The target is the bacterial nitrogen regulatory protein P-II, a signalling protein that helps control nitrogen metabolism. The site has a hydrophobic patch formed by P14, F15, L60, P61 and I63, bordered by the charged K13, E36 and K62. It also takes in the stretch from T47 to Y55, which includes E48, L49 and Y50.

Target sequence: MESVMKKIEAIIKPFKLDDVKEALQEIGVQGLTVIEAKGFGRQKGHTELYRGAEYVVDFLPKIKIELVLPADRVDAAIEAIQNAAQTGRIGDGKIFVSPIESVIRIRTGETGRDAL

The binder is a nanobody of 118 residues. Both chains are numbered sequentially, without an antibody numbering scheme.

Starting sequence: QVQLVESGGGLVQAGGSLRLSCAASGSFFSIYAMGWYRQAPGKERELVAAISAFGGETYYADSVKGRFTISRDNAKNTVYLQMNSLKPEDTAVYYCAAKLPESPDKYWGQGTQVTVSS

Co-folded model of the target and the binder:
Amino acid sequence: MESVMKKIEAIIKPFKLDDVKEALQEIGVQGLTVIEAKGFGRQKGHTELYRGAEYVVDFLPKIKIELVLPADRVDAAIEAIQNAAQTGRIGDGKIFVSPIESVIRIRTGETGRDAL
Amino acid sequence: QVQLVESGGGLVQAGGSLRLSCAASGSFFSIYAMGWYRQAPGKERELVAAISAFGGETYYADSVKGRFTISRDNAKNTVYLQMNSLKPEDTAVYYCAAKLPESPDKYWGQGTQVTVSS
Repeated sequence: MESVMKKIEAIIKPFKLDDVKEALQEIGVQGLTVIEAKGFGRQKGHTELYRGAEYVVDFLPKIKIELVLPADRVDAAIEAIQNAAQTGRIGDGKIFVSPIESVIRIRTGETGRDAL
Repeated sequence: QVQLVESGGGLVQAGGSLRLSCAASGSFFSIYAMGWYRQAPGKERELVAAISAFGGETYYADSVKGRFTISRDNAKNTVYLQMNSLKPEDTAVYYCAAKLPESPDKYWGQGTQVTVSS
């Protein structure tokens, strides 16, 4: 059966990265890319550099996780990421799923499924 | 996860200067908030200076404002504390700390002794 490839991009709170990595490993996802990001939104910045102080900051650190996998594995990956990353508070992030038009392995020039 | 190693402590005469360094190992140093704490004998550990993730904001305890400067070099995974005009009451073990925003957990170094003689 030929499977369609999807890209998952997950914006998560940085301190949840290890939990998300472990959850993805448990379902057999081994490779992912992690990107440092700055987020701006309705989440108020709170620096716990010292007790009793709050800062309103323009940008908060976030982590973006990227991975590509067959479409039939996407629901399991979404569940793993969501369960591991959520706190129930504002700023837990978002998961984006998009189709992948083409994949090329840089080392070999292999394309499509063979490039994964 | 981050591991922290402090250096630069020592014995210095009142009015002198020292520069503390904290080398961080691990990924994504720039998204950690970094701080220097100190603990004098018989006292609780107190926050002395802190610098936000990405380096945009700094904090100083009132007792060190104008004398101490925190900075970070994200390319070297290092945070610094420049301590000028040192006083005997600055004598303490100085600890580097790292914290991801919104995490309850801090990571600590082993500490470096600073002794200021009169």

All structures and outcomes here are computed, and none has been measured. Each design is made from the reference, the best design so far, and compared with it. Initially the reference is the starting sequence.

The first design makes the change F28S in CDR1, and predicted binding is weaker. The binder's phenylalanine lies against target V34 and E36, whereas with serine the model cannot place the binder reliably. The small polar side chain probably gives up useful buried surface. The change is dropped.

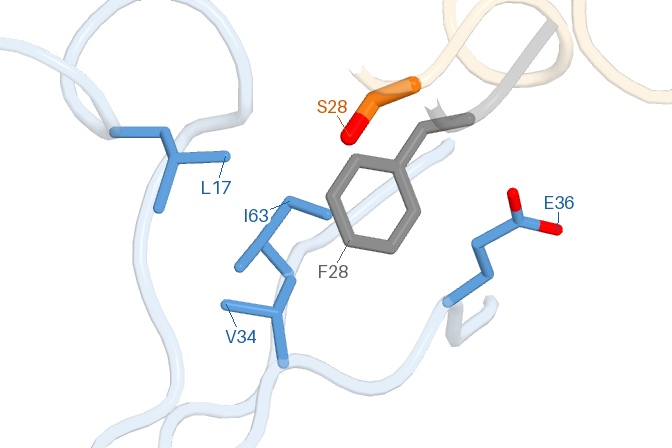
F28S beside target L17, V34, E36 and I63, with the old side chain in gray, the new one in orange and target residues in blue. Throughout, dashed lines are the polar contacts of just the one model drawn; some don't hold up in repeat predictions, and the text doesn't count them.

With I31G, also in CDR1, predicted binding is much stronger. The isoleucine contacts target P14, E36, P61 and I63, while glycine only grazes P61. The binder shifts, and its F28 leaves target V34 to lie against P14, E36, P61 and I63, with a backbone hydrogen bond to E36. Binder S30 loses its hydrogen bond to that glutamate. Removing a side chain seems to let a neighboring aromatic ring occupy the patch more effectively. This design becomes the reference.

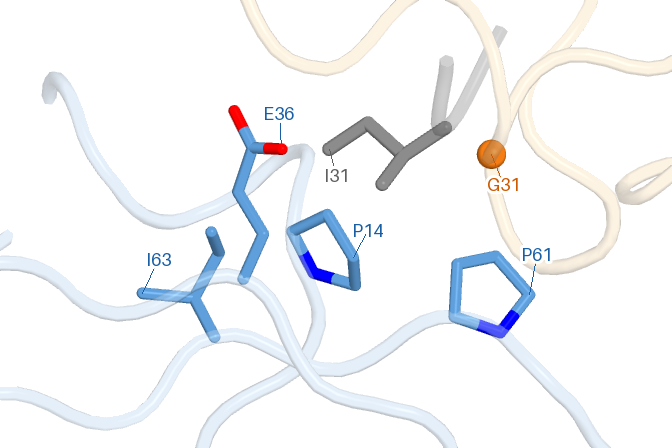
I31G with target P14, E36, P61 and I63.

The next design combines Y59F in CDR2 with K99Y and P104F in CDR3, and it ranks far lower. Binder residue 59 moves from target A53 to Y50. Tyrosine at 99 still touches target E48, but loses the lysine's salt bridge to it and the contact with L49. Phenylalanine at 104 finds no stable partner, where proline rested against target F15. The individual effects cannot be separated, and none of the changes is kept.

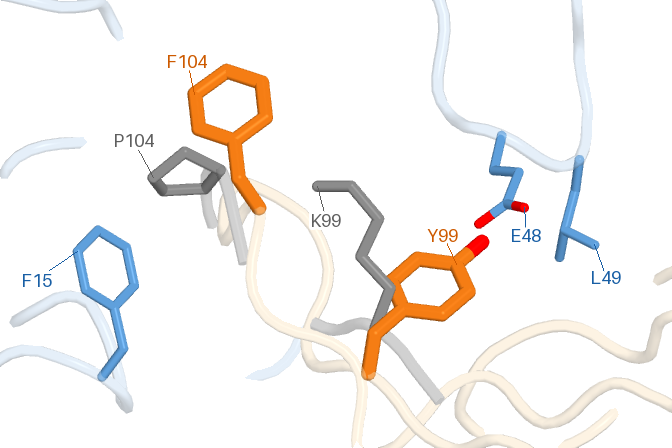
K99Y and P104F with target F15, E48 and L49.

G35D, at the end of CDR1, is predicted to be harmless. Glycine only brushes target L49, and aspartate only brushes Y50. The added charge apparently has little to interact with, and the reference stands.

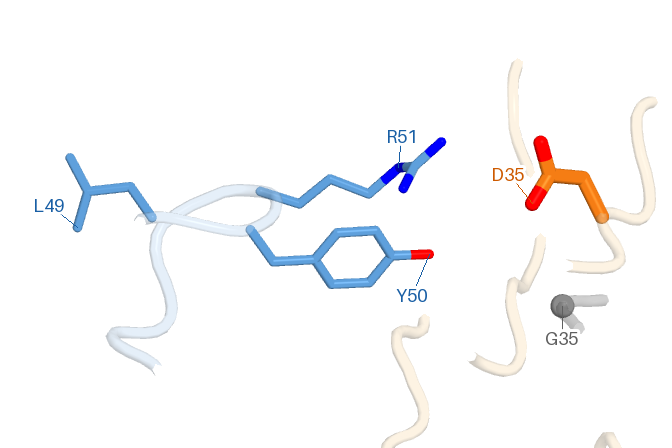
G35D near target L49, Y50 and R51.

When A33V, K99H and E102D are made together, the modelled interface deteriorates. Valine at 33 makes only faint contact with target T47 and L49, and histidine at 99 loses the salt bridge to target E48. Aspartate at 102 keeps the salt bridge to target K13 and the hydrogen bond to Q43, but gives up K62 and L60 while picking up F15. The shorter acid may be unable to span both lysines, although any of these changes could be responsible. All are discarded.

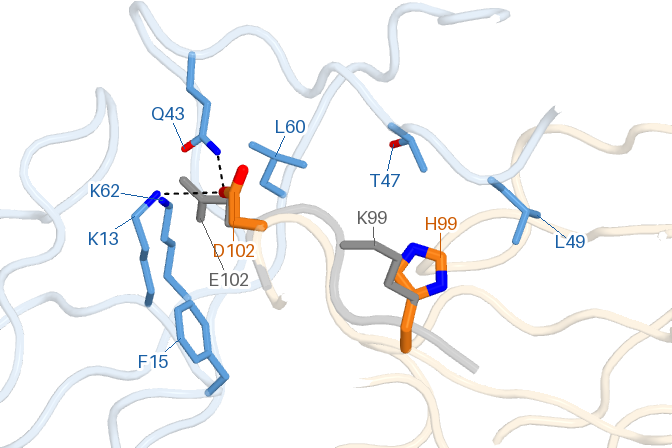
E102D and K99H with target K13, F15, Q43, T47, L49, L60 and K62.

A design with A33P, A50I and L100W has much weaker predicted binding. In the reference, these binder positions meet target L49, Y50 and the P14–F15 pair, respectively. The altered binder has no dependable placement, so there are no new contacts to interpret. Added bulk or proline's backbone constraint could be at fault, and the set is dropped.

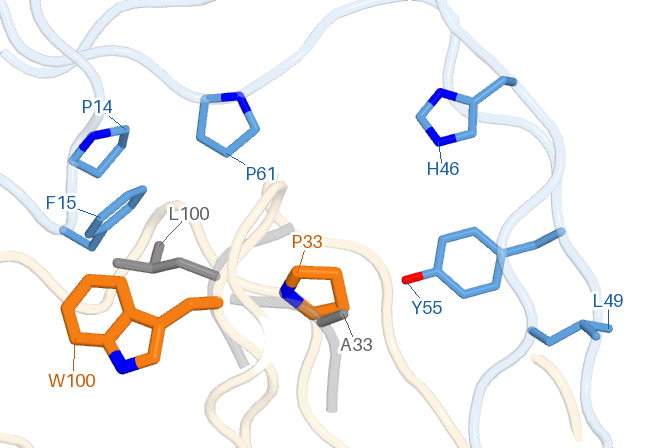
L100W and A33P with target P14, F15, H46, L49, Y55 and P61.

K99Q on its own is predicted to be harmful. Glutamine preserves the contact with target L49 but cannot form the salt bridge to E48, and binder E102 also slips off target L60. This suggests that the positive charge at 99 is useful, in keeping with the earlier designs carrying tyrosine or histidine there. Lysine stays.

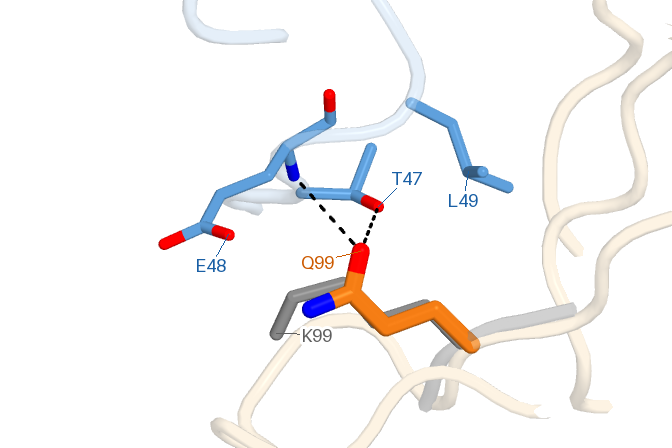
K99Q beside target T47, E48 and L49.

The design with F28W ranks lower. Tryptophan touches target P14, E36, P61 and I63, as phenylalanine does, hydrogen bonds to E36 and also reaches K62. These contacts do not explain the loss, though the larger ring may fit less comfortably. Phenylalanine is retained.

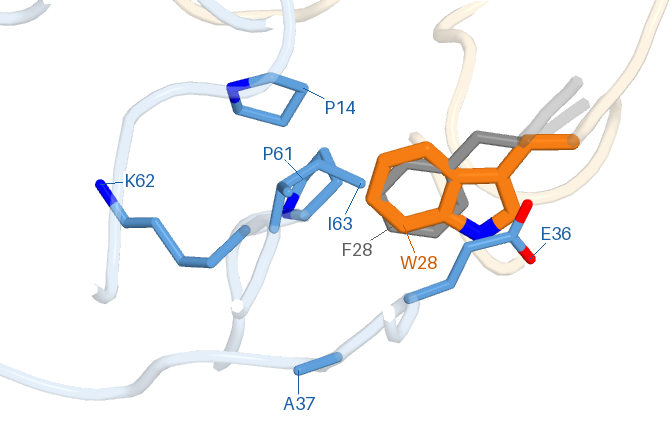
F28W with target P14, E36, A37, P61, K62 and I63.

Combining F28Y, G31V and P101S makes the modelled interface deteriorate sharply. Tyrosine at 28 leaves target P14, P61 and I63 for L17 and V34, while valine at 31 settles against E36 and P61. Serine at 101 loses proline's contacts with target L60 and P61, and binder E102 loses its salt bridge to target K62. The CDR1 arrangement resembles that of the starting design, so a side chain at 31 may again be displacing the ring, but this design does not isolate that effect. The reference is unchanged.

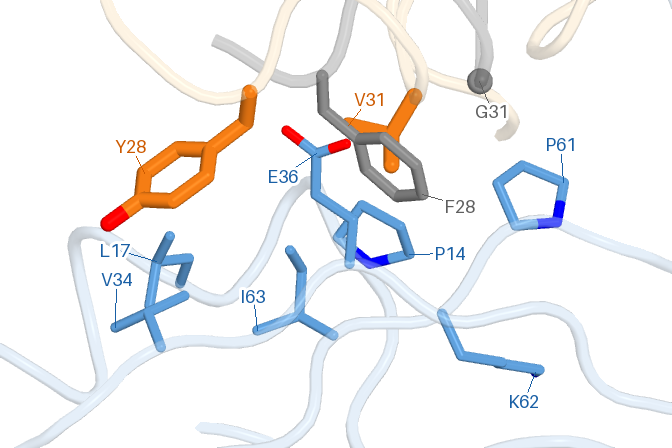
F28Y and G31V with target P14, L17, V34, E36, P61, K62 and I63.

With Y59M, L100F and K106I, the modelled interface improves. Methionine at 59 keeps target A53 and adds E54. Phenylalanine at 100 retains target P14 and F15 and extends to P61. Isoleucine at 106 trades a hydrogen bond to the backbone of target L49 for nonpolar contact with both L49 and Y50. Binder K99 also gains a hydrogen bond to the backbone of target E48. Better coverage of hydrophobic surface is a plausible cause, though the credit belongs to the set. All three changes enter the new reference.

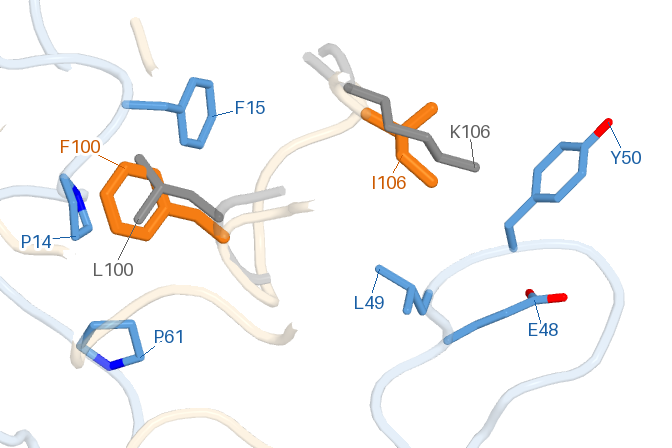
L100F and K106I with target P14, F15, E48, L49, Y50 and P61.

P101S, now made alone, gives weaker predicted binding. Proline touches target T47, L60 and P61, and serine keeps only T47. The proline ring probably supplies nonpolar surface and may also hold CDR3 in shape, so it remains.

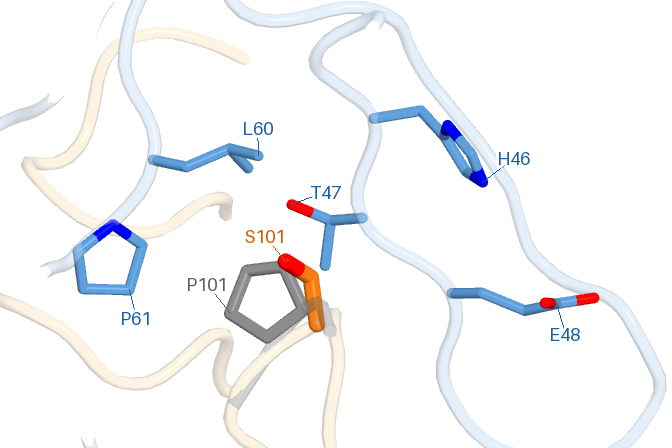
P101S with target H46, T47, E48, L60 and P61.

I106L leaves predicted binding about the same. Leucine stays against target Y50 but loses isoleucine's contact with L49. Either branched hydrophobic side chain appears adequate here, and the reference keeps isoleucine.

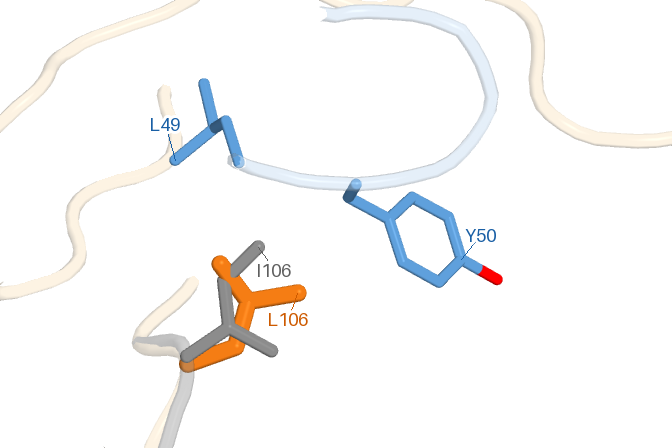
I106L beside target L49 and Y50.

The CDR1 change S27A is predicted to be harmless. Serine and alanine both make only glancing contact with target E36, so the hydroxyl seems to contribute little. Small rearrangements elsewhere, including loss of the hydrogen bond from binder K99 to the target backbone, have no clear net effect. The change is not carried forward.

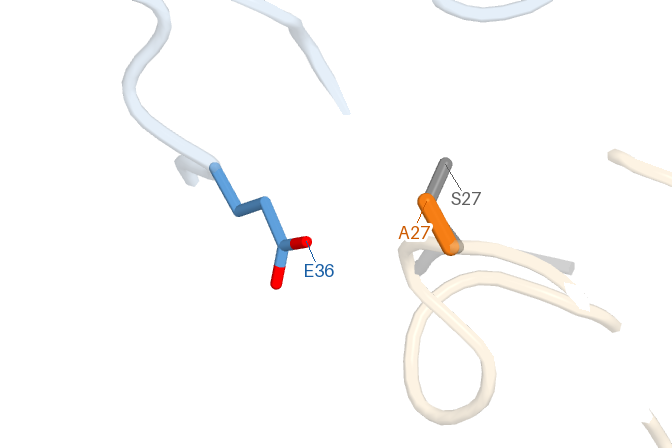
S27A near target E36.

S103P in CDR3 is predicted to be very harmful. Both residues touch target F15, but their neighbors rearrange. Binder F100 loses F15, while binder E102 moves onto it and gives up target L60 and the salt bridge to K62. Proline's restricted backbone probably distorts the loop, and serine is kept.

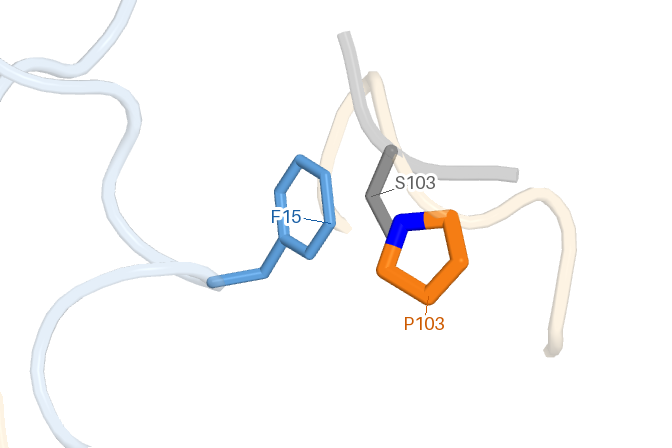
S103P beside target F15.

A design carrying F28M, A50D and E57K ranks far lower. Methionine at 28 preserves the phenylalanine's contacts, and lysine at 57 remains peripheral, like the glutamate it replaces. Aspartate at 50 gains a hydrogen bond to the backbone of target L49 and contacts with L49 and Y50, but brings a negative charge close to target E48. Repulsion is a possible cause, as is the loss of the aromatic ring at 28. None of the changes is adopted.

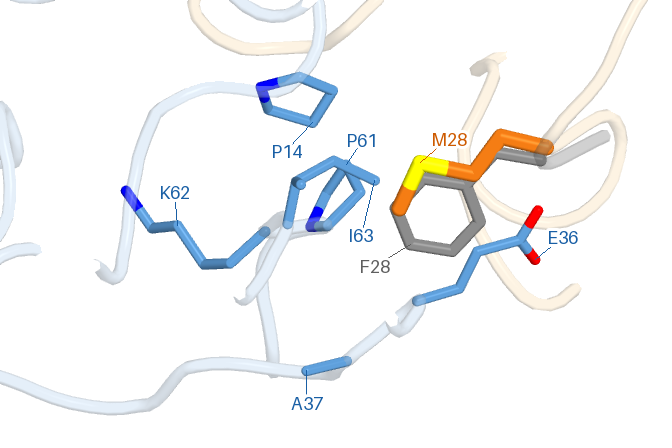
F28M with target P14, E36, A37, P61, K62 and I63.

For G31F, S52H and S103T together, predicted binding is much weaker. In the reference, these small binder residues lie by target P61, Y55 and F15, respectively. After their enlargement, the model finds no trustworthy arrangement of the complex. Crowding at 31 would agree with the isoleucine and valine designs, but the other changes may contribute. This set is also dropped.

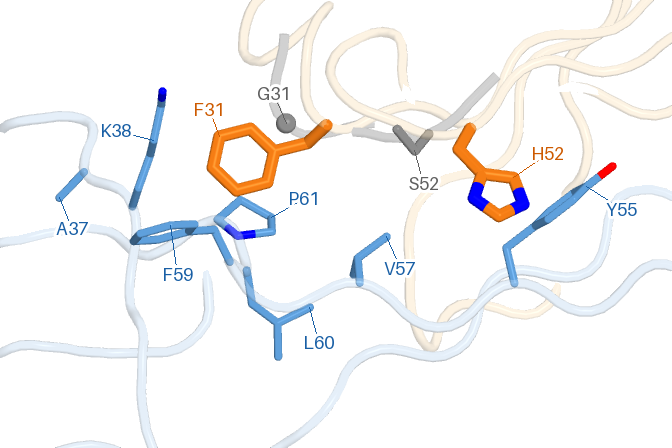
G31F and S52H with target A37, K38, Y55, V57, F59, L60 and P61.

The best design overall carries I31G, Y59M, L100F and K106I. It ranks far higher than the start, and its interface is predicted with moderate confidence.

Final sequence: QVQLVESGGGLVQAGGSLRLSCAASGSFFSGYAMGWYRQAPGKERELVAAISAFGGETMYADSVKGRFTISRDNAKNTVYLQMNSLKPEDTAVYYCAAKFPESPDIYWGQGTQVTVSS

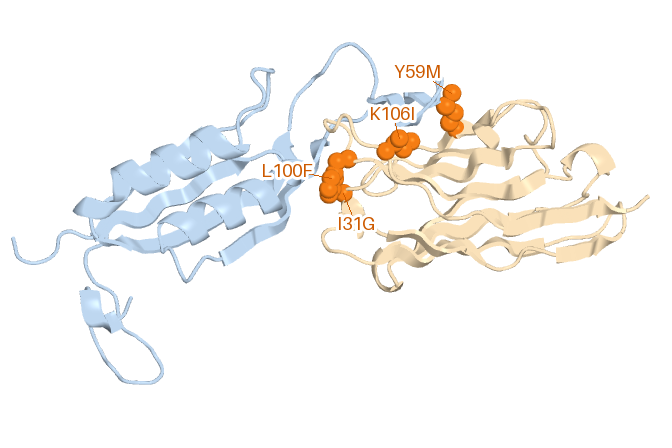
The whole final complex, with the target in pale blue, the binder in pale orange and the side chains that differ from the start as orange spheres.

For this target, the predictions favor a binder that covers the patch around P14, F15, L60 and P61 with well-fitted rings. Binder position 28 does best with phenylalanine, with glycine at 31 apparently making room for it. Proline is preferred at 101, and phenylalanine at 100 belongs to a favorable combination. Binder F54 also covers this region, though no design varies it.

Around that patch, the predictions favor lysine at binder position 99, near target E48. The best design also keeps glutamate at 102, between target K13 and K62, although that position is never changed alone. Isoleucine or leucine at binder position 106 suits target Y50, and methionine at 59 lies along target A53 and E54. Binder positions 27 and 35 tolerate the changes tried.

The predictions argue against a bulky side chain at binder position 31, serine or tryptophan at 28, loss of the charge at 99, serine at 101 and proline at 103. Less certainly, they discourage an acid at binder position 50, close to target E48.